The target is bacterial translation initiation factor IF-3, which helps the small ribosomal subunit begin protein synthesis. The binding site is a glutamate-rich helical surface with an adjoining strand and loops, and the binder is a nanobody.

Target sequence, which may cover just one domain: MVEVSPNANPPVCKIMDYGRYRYEQTKKKQEAKKKQSTFQVKEIKVRPKTGEHDLQTKIGHIKKFIGRKDKVKVTVIFRGREITLSKLGMSLLEKIAEETEETAMVEQHPKFEGRSLVMILAPR

Starting nanobody: QVQLQESGGGLVQPGGSLRLSCAASGFNLEDYGMSWVRQAPGEGREWVSYIGQFGYHKYYADSVKGRFTIARDNVKNTLYLLMDSLKSDDTAVYYCARERRIYRGGRLIPQPGVWGQGTQVTVSS

Folding the sequences together gives this model.
């Protein structure tokens, strides 16, 4: 591969427009920074006995957020005696991970945080 | 490099039992759902069983329900298929697979992925 020296004969128009060039590069940096700062973590809450219709609605929301390149924190909330249903909560999170596998990955495997099971999904 | 190595096949009489193993290397088994697939002579591949990433969902083809058990051991990075009450129709090469799965409408729709060389199971009187 032959390397060409760009300093041999710089164009005059580049020199005259240097102020405009710096402005455009600064604007591109600011726009890239804004895109990064709009990256968010959305939270979806479910119960261990969430019905299939409600679950599919929540999965639809997860897919929408993942498609926008957001992360999704999926939280199974146990109320009262439901805390004894941890296996059902794990199974629910596994189903959510399976149904979103095409576009999302499990960034954080399910773990308890207090009285909740928490899983984090990230876009692929 | 990602590899799957099946073992534990052999010749067995009808009604007998076998345990197949699938050793994974180059990746963590716990990050993936896993399947067993088999291929009888002169036939296409037949899905046998699936186990979910967290081990809570286990599914079986109707032809093996009640006789086969899928399991995973994440410490040993190994997938298992425990086969009981074997029949001549179970004769096949058995493969484990790291498949990209699409779960749609209550069904697991398998997509081909990384899979091993297989282990022969022969059930013969």
């Amino acid at each position: 591969m032959v390397e060409v020296s760009p300093n041999a004969n710089p164009p005059v128009c580049k020199i005259m427009d240097y102020g405009r060039y710096r402005y455009e590069q600064t604007k591109k940096k600011q726009e890239a920074k804004k895109k990064q700062s709009t990256f968010q973590v959305k939270e979806i809450k479910v119960r261990p006995k969430t019905g299939e219709h409600d679950l599919q609605t929540k999965i639809g929301h997860i897919k929408k957020f993942i498609g926008r390149k957001d992360k999704v924190k999926v939280t199974v909330i146990f109320r009262g005696r439901e805390i004894t249903l941890s296996k059902l909560g794990m199974s629910l999170l596994e189903k959510i991970a399976e149904e979103t596998e095409e576009t999302a990955m499990v960034e954080q495997h399910p773990k308890f945080e207090g009285r909740s099971l928490v899983m984090i999904l990230a876009p692929r | 490099q990602v590899q799957l190595q099946e073992s534990g096949g052999g010749l067995v009489q009808p009604g007998g039992s076998l345990r197949l193993s699938c050793a994974a290397s180059g990746f963590n088994l716990e990050d993936y759902g896993m399947s067993w697939v088999r291929q009888a002579p002169g036939e296409g591949r037949e899905w046998v069983s699936y186990i979910g990433q967290f081990g809570y969902h286990k599914y079986y083809a109707d032809s093996v329900k009640g006789r086969f058990t899928i399991a995973r051991d994440n410490v040993k990075n190994t997938l298992y298929l425990l086969m009981d009450s074997l029949k001549s129709d179970d004769t096949a090469v058995y493969y484990c697979a790291r498949e990209r799965r699409i779960y749609r409408g209550g069904r697991l729709i398998p997509q081909p992925g990384v899979w091993g060389q297989g282990t022969q199971v022969t059930v013969s009187s």

All structures and binding effects here come from computation, not experiment. Residues are numbered sequentially along each chain, not by an antibody scheme.

At the start, binder residues 53 to 57 in CDR2 hydrogen bond through their backbone to target Glu94. Binder Phe54 lies in a largely nonpolar patch that includes target Leu93, Ala97, Val106, Pro110 and Met119. CDR1 touches target His109, while CDR3 reaches target Glu98, Glu99 and Glu101. This design is the first baseline, and each candidate is made from, and compared with, the best design so far.

The first candidate changes phenylalanine 54 to tyrosine and histidine 57 to tryptophan. It is predicted to bind far worse. No reliable pose emerges, so the new contacts are unknown. Binder His57 fits against target Ser91, Glu94, Lys95 and Glu98, where a bulkier tryptophan may lack room.

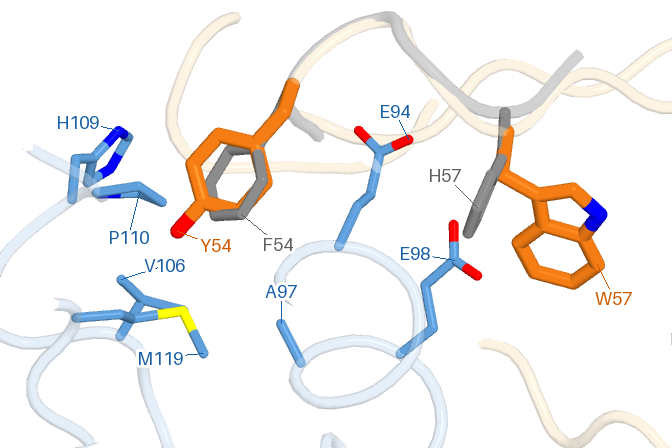
Binder Tyr54 and Trp57 are overlaid on the baseline pose near target Glu94, Glu98 and His109, with old side chains gray, new ones orange and target residues blue. Only one of the repeated predictions is pictured each time, with dashes for its possible hydrogen bonds; the description keeps to bonds found in a majority of the models.

Changing phenylalanine 54 to leucine and arginine 104 to methionine gives a poorer predicted binder. Leu54 retains target Glu94, His109 and Pro110 but loses Leu93, Ala97, Val106 and Met119, suggesting that it fills the patch less well than a ring. Met104 gives up a faint contact with target Glu102, and in the shifted pose binder Tyr56 leaves target Lys87.

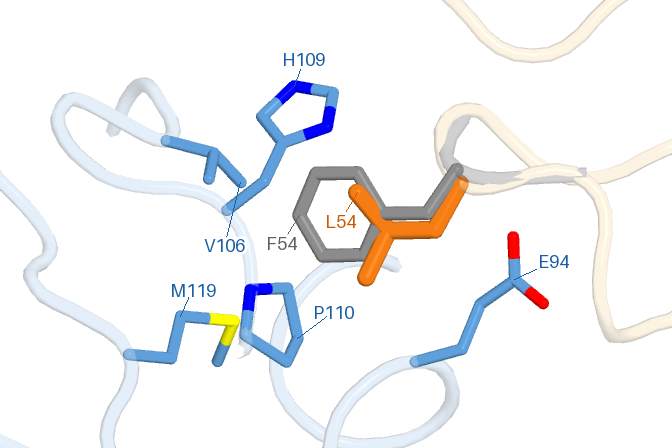
Phenylalanine 54 to leucine is shown near target Glu94, His109 and Pro110, with the old binder overlaid on the new pose.

With glutamine 53 to aspartate and isoleucine 102 to tyrosine, predicted affinity is much lower. Asp53 keeps the backbone hydrogen bond to target Glu94 but puts a negative charge beside target Glu98, a likely source of repulsion. The binder shifts, and position 102 merely trades a marginal contact with target Glu102 for one with Glu98.

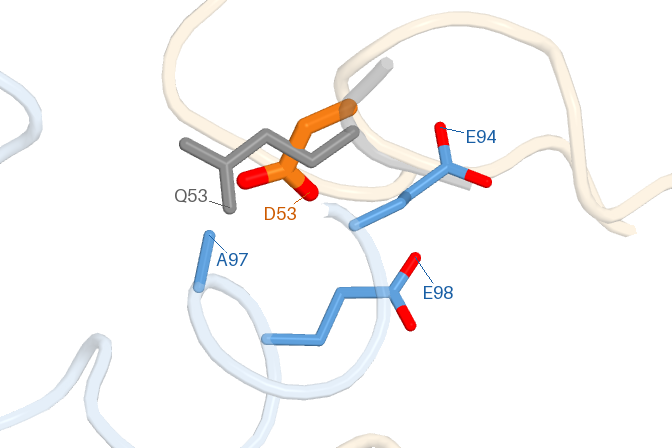
Glutamine 53 to aspartate is shown near target Glu94, Ala97 and Glu98, with the old binder overlaid on the new pose.

The next candidate pairs phenylalanine 54 to tyrosine with histidine 57 to asparagine. This is expected to enhance affinity, and both edits enter the baseline. Tyr54 leaves much of the nonpolar patch but rests against target Met90 and hydrogen bonds to His109. Asn57 keeps the hydrogen bonds to target Ser91 and exchanges one with Glu98 for one with Glu94. These gains may outweigh the losses, which include binder Gln53's backbone bond to target Glu94. Since the first candidate also carries Tyr54, its setback points to tryptophan at 57.

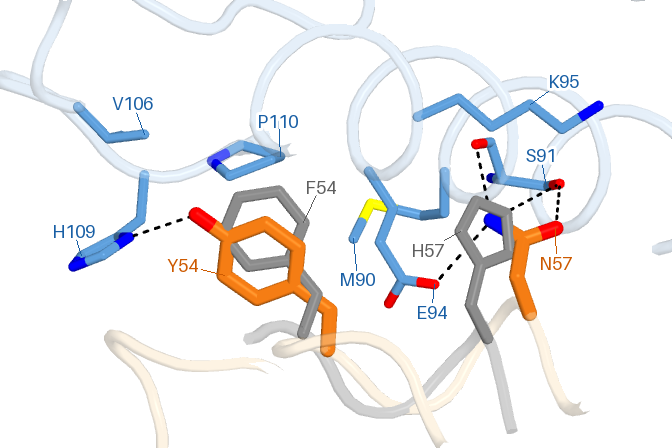
Phenylalanine 54 to tyrosine and histidine 57 to asparagine are shown with target Met90, Ser91, Glu94 and His109.

Glutamate 30 to isoleucine with arginine 101 to asparagine yields a better predicted binder, which becomes the baseline. Ile30 lies against target His109, as the glutamate does. Where Arg101 only grazes target Glu101 and Glu102, Asn101 hydrogen bonds to Glu101. The pose adjusts, bringing binder Asn57 against target Glu94 and binder Ile102 against target Glu102. A well-placed amide may be worth more here than a loosely placed positive charge, though either edit could be responsible.

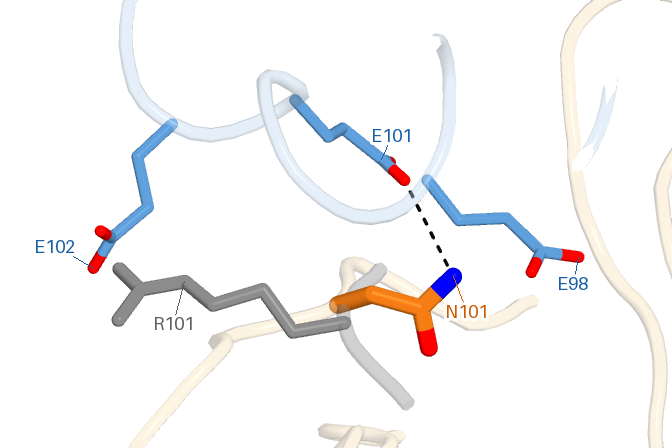
Arginine 101 to asparagine is shown with target Glu98, Glu101 and Glu102.

Tyrosine 56 to arginine, together with arginine 100 to lysine, is expected to reduce affinity sharply. The complex cannot be modelled with confidence. In the baseline, Tyr56 covers target Lys87, Met90 and Ser91, and Arg100 rests on target Glu101. Arginine at 56 would remove the ring and might repel target Lys87.

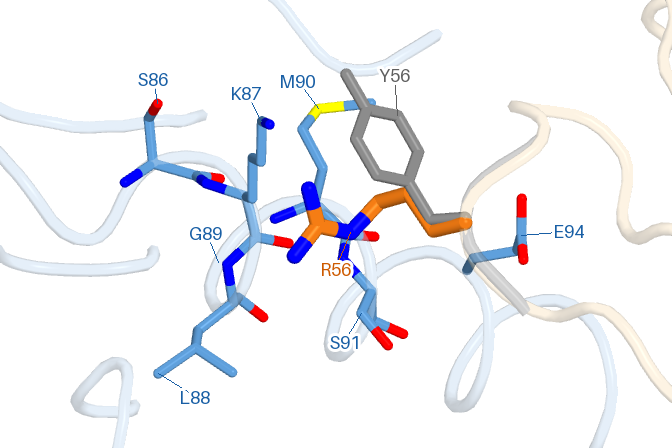
Tyrosine 56 to arginine is overlaid on the baseline pose near target Lys87, Met90 and Ser91.

A candidate carrying glycine 55 to proline and asparagine 57 to arginine is predicted to bind far worse. Its placement is uncertain. Both original residues make backbone hydrogen bonds to target Glu94. Proline has no backbone NH to donate, and arginine may be too long to reproduce asparagine's bonds to target Ser91 and Glu94.

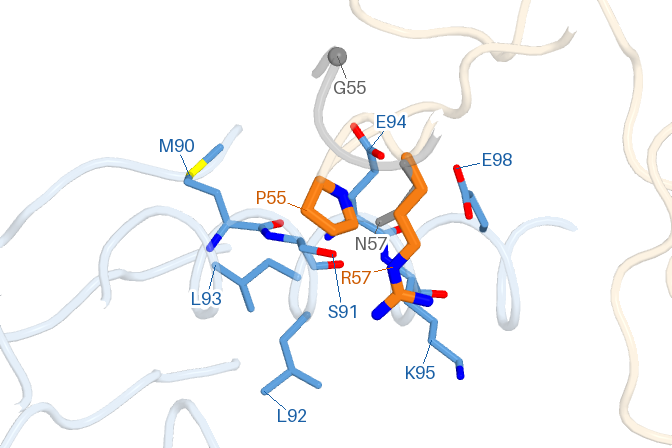
The new binder Pro55 and Arg57 are overlaid on the baseline pose near target Ser91, Glu94 and Lys95.

When glutamine 53 to aspartate accompanies tyrosine 54 to proline, predicted affinity is much lower. There is no dependable pose, but both edits are suspect. Proline removes the ring that meets target Met90, His109 and Pro110, along with a backbone donor for Glu94, while aspartate again brings negative charge to an acidic surface.

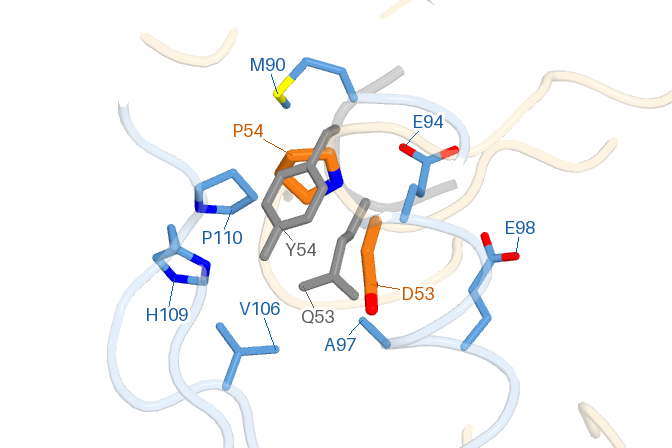
The new binder Asp53 and Pro54 are overlaid on the baseline pose near target Glu94, Glu98 and His109.

Tyrosine 54 to phenylalanine plus glycine 55 to asparagine makes a far poorer predicted binder. Its contacts cannot be assigned reliably. Phenylalanine lacks the hydroxyl to bond with target His109, yet the starting design accommodates it. Suspicion therefore also falls on position 55, where glycine may let the loop turn tightly around target Glu94.

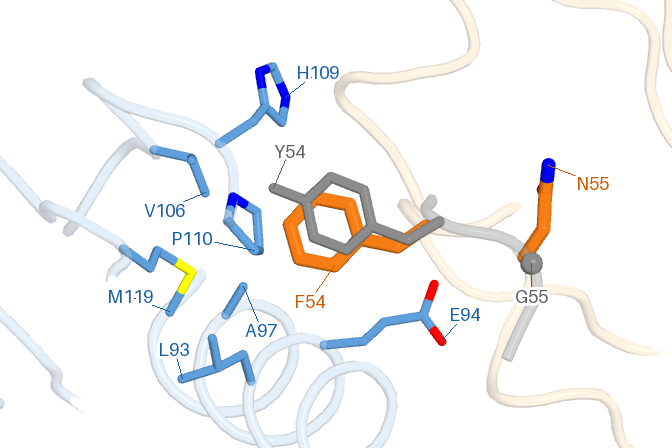
Tyrosine 54 to phenylalanine and glycine 55 to asparagine are shown with target Glu94, His109 and Pro110.

Next come glycine 52 to asparagine and tyrosine 54 to valine, which together are expected to reduce affinity greatly. No convincing complex results. Gly52 lightly touches target Glu94 and Glu98, so an added side chain might crowd them. Valine is probably too short to replace tyrosine against target Met90, His109 and Pro110.

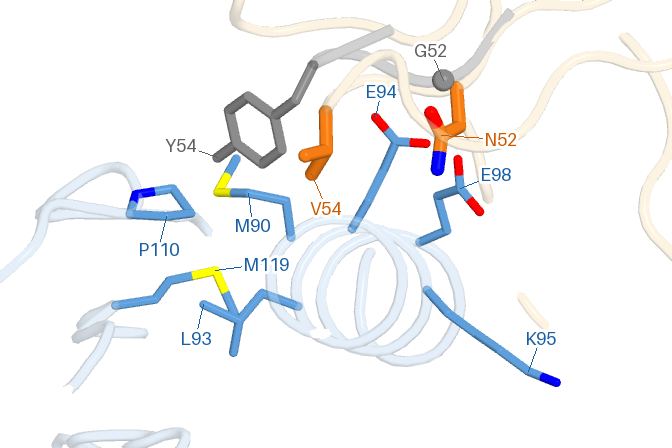
The new binder Asn52 and Val54 are overlaid on the baseline pose near target Met90, Glu94 and Glu98.

After isoleucine 30 to glutamate and tyrosine 56 to phenylalanine, the nanobody is predicted to bind far worse. It has no trustworthy pose, and the baseline contacts do not explain why. Glu30 meets target His109 in earlier designs, and phenylalanine keeps the ring that covers target Lys87, Met90 and Ser91.

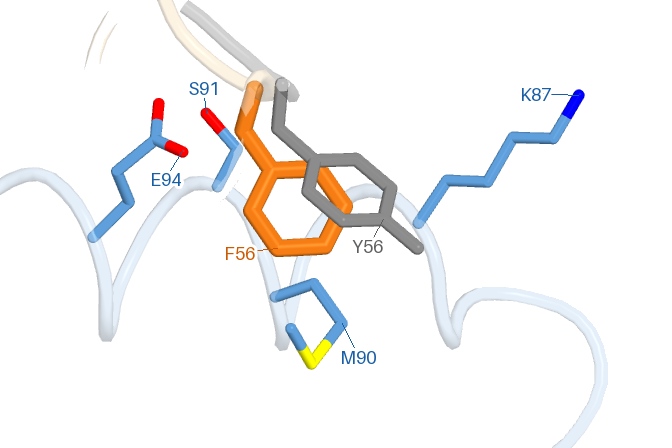
Tyrosine 56 to phenylalanine is overlaid on the baseline pose near target Lys87, Met90 and Ser91.

Tyrosine 103 to tryptophan with leucine 108 to arginine leaves predicted affinity about the same, so the baseline stands. Trp103 keeps the contact with target Glu99, adds one with Glu98 and hydrogen bonds to that residue's backbone. Arg108, however, loses leucine's hold on target Glu98. Binder Arg100 also ceases to sit near the like-charged target Arg124. The gains and losses may simply cancel.

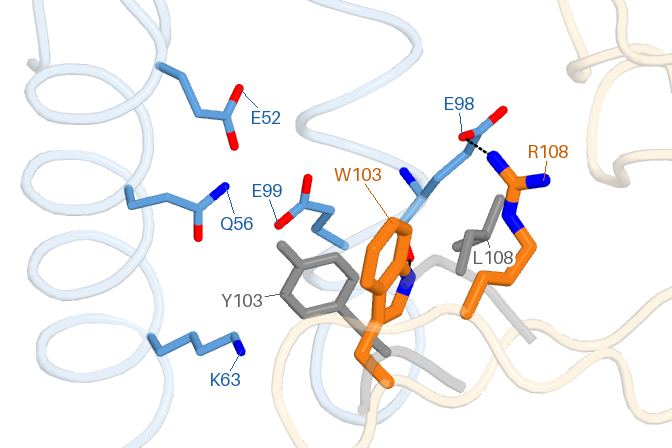
Tyrosine 103 to tryptophan and leucine 108 to arginine are shown with target Glu98 and Glu99.

Combining aspartate 31 to proline with arginine 100 to methionine gives a much poorer predicted binder. How it would sit is unclear. In the baseline, Asp31 hydrogen bonds to target His109, and Arg100 lies against target Glu101 near Arg124. Proline would forfeit that bond and might distort CDR1, outweighing any relief from removing the charge at 100.

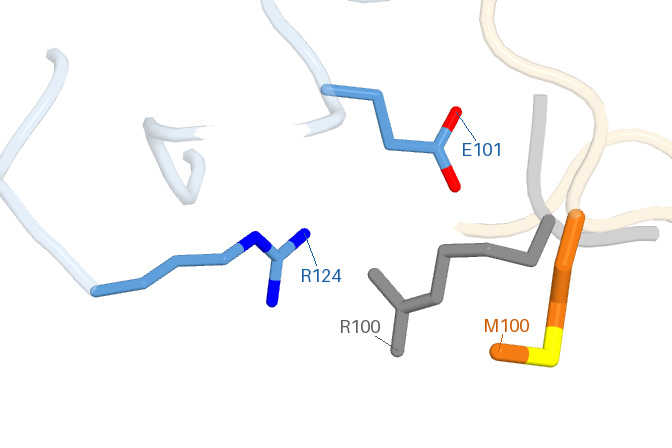
Arginine 100 to methionine is overlaid on the baseline pose near target Glu101 and Arg124.

For isoleucine 30 to glutamate with glycine 52 to alanine, predicted affinity is far lower. Glu30 still touches target His109, and Ala52 now presses on target Glu94, which glycine only brushes. The binder moves, losing the bond from its Asp31 to target His109 and the packing of its Tyr54 and Asn57 against target Met90 and Glu94, respectively. Even a methyl group may wedge the loop out of place, although Glu30 could share the blame.

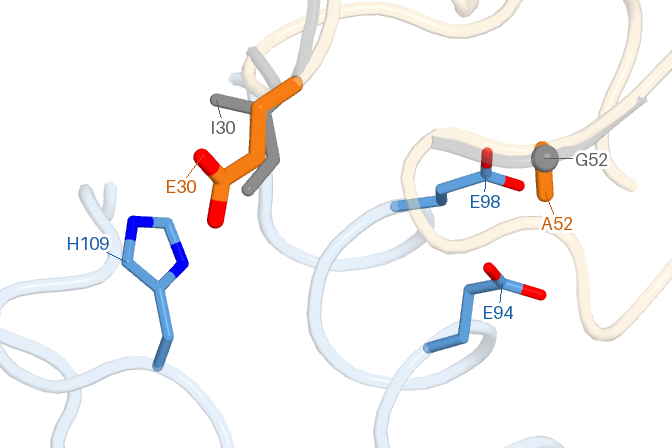
The new binder Glu30 and Ala52 are shown near target Glu94, Glu98 and His109, with the old binder overlaid on the new pose.

A candidate with glutamine 53 to proline and arginine 100 to threonine is predicted to bind better, and becomes the baseline. In a shifted pose, Pro53 settles against target Glu94 and Glu98, which glutamine only skims. Thr100 keeps little contact with target Glu101 but removes the positive charge near target Arg124. A stiffer loop, closer packing and less repulsion could each contribute.

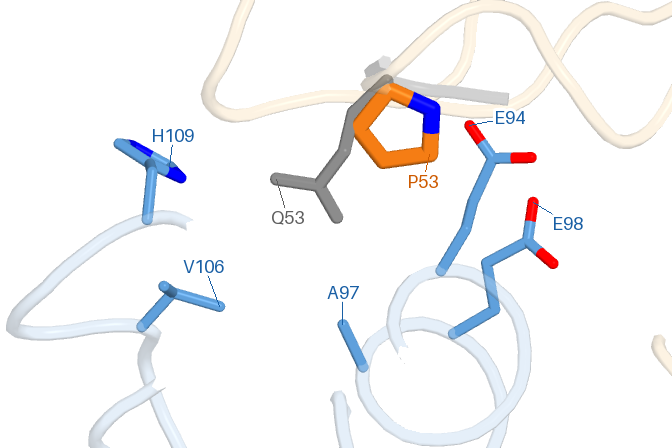
Glutamine 53 to proline is shown with target Glu94, Ala97 and Glu98.

Changing tyrosine 54 to threonine and asparagine 101 to arginine is expected to reduce affinity substantially. The pose is unresolved. Threonine probably cannot span target Met90, His109 and Pro110 as tyrosine does. Baseline Asn101 grips target Glu101 through both backbone and side chain, a fit that arginine may not match.

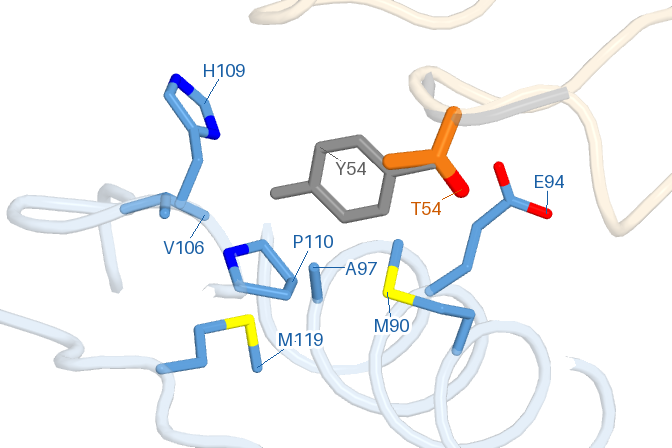
Tyrosine 54 to threonine is overlaid on the baseline pose near target Met90, His109 and Pro110.

With glycine 52 to isoleucine and glutamate 99 to aspartate, the candidate is predicted to bind far worse. It cannot be placed reliably. Binder Glu99 hardly reaches target Glu101, and aspartate preserves its charge. The likelier cause is isoleucine's bulk beside target Glu94 and Glu98, in keeping with the other replacements of Gly52.

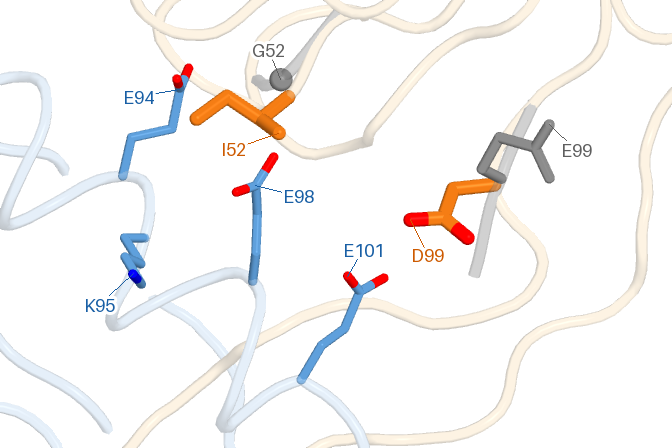
The new binder Ile52 and Asp99 are overlaid on the baseline pose near target Glu94, Glu98 and Glu101.

The best design overall carries glutamate 30 to isoleucine, glutamine 53 to proline, phenylalanine 54 to tyrosine, histidine 57 to asparagine, arginine 100 to threonine and arginine 101 to asparagine. It is predicted to bind far better than the starting nanobody, and its interface is modelled with confidence.

Final nanobody: QVQLQESGGGLVQPGGSLRLSCAASGFNLIDYGMSWVRQAPGEGREWVSYIGPYGYNKYYADSVKGRFTIARDNVKNTLYLLMDSLKSDDTAVYYCARETNIYRGGRLIPQPGVWGQGTQVTVSS

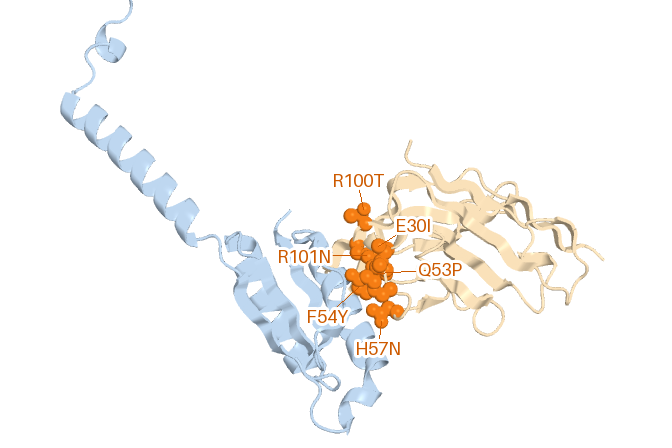
The final complex shows the target in pale blue and the binder in pale orange, with side chains that differ from the start as orange spheres.

The predictions favor a binder whose CDR2 cradles target Glu94 with backbone hydrogen bonds from positions 54 to 57. Because the edits come in pairs, most preferences at single positions are inferences. The favored loop has glycine at 52 and 55, and proline at 53 against target Glu94 and Glu98. It has an aromatic ring at 54, preferably a tyrosine that bonds to target His109, and another tyrosine at 56 over target Lys87, Met90 and Ser91. A compact polar residue suits 57, where the final asparagine bonds to target Ser91 and Glu98.

Around this core, binder Ile30 packs against target His109, binder Asp31 hydrogen bonds to it, and binder Tyr50 bonds to target Glu98. In CDR3, the predictions favor a small neutral threonine at 100 and an amide at 101 for target Glu101. Binder Ile102, Tyr103 and Leu108 supply packing along target Glu98, Glu99 and Glu102, and binder Arg104 forms a salt bridge with target Glu102.

The predictions disfavor side chains at binder positions 52 and 55, negative charge at 30 or 53, loss of the ring at 54, replacement of Asp31 or Tyr56, and bulky residues at 57. Although the site is acidic, no candidate that introduces an arginine raises predicted affinity, so close fit and well-placed hydrogen bonds appear to count for more than added positive charge.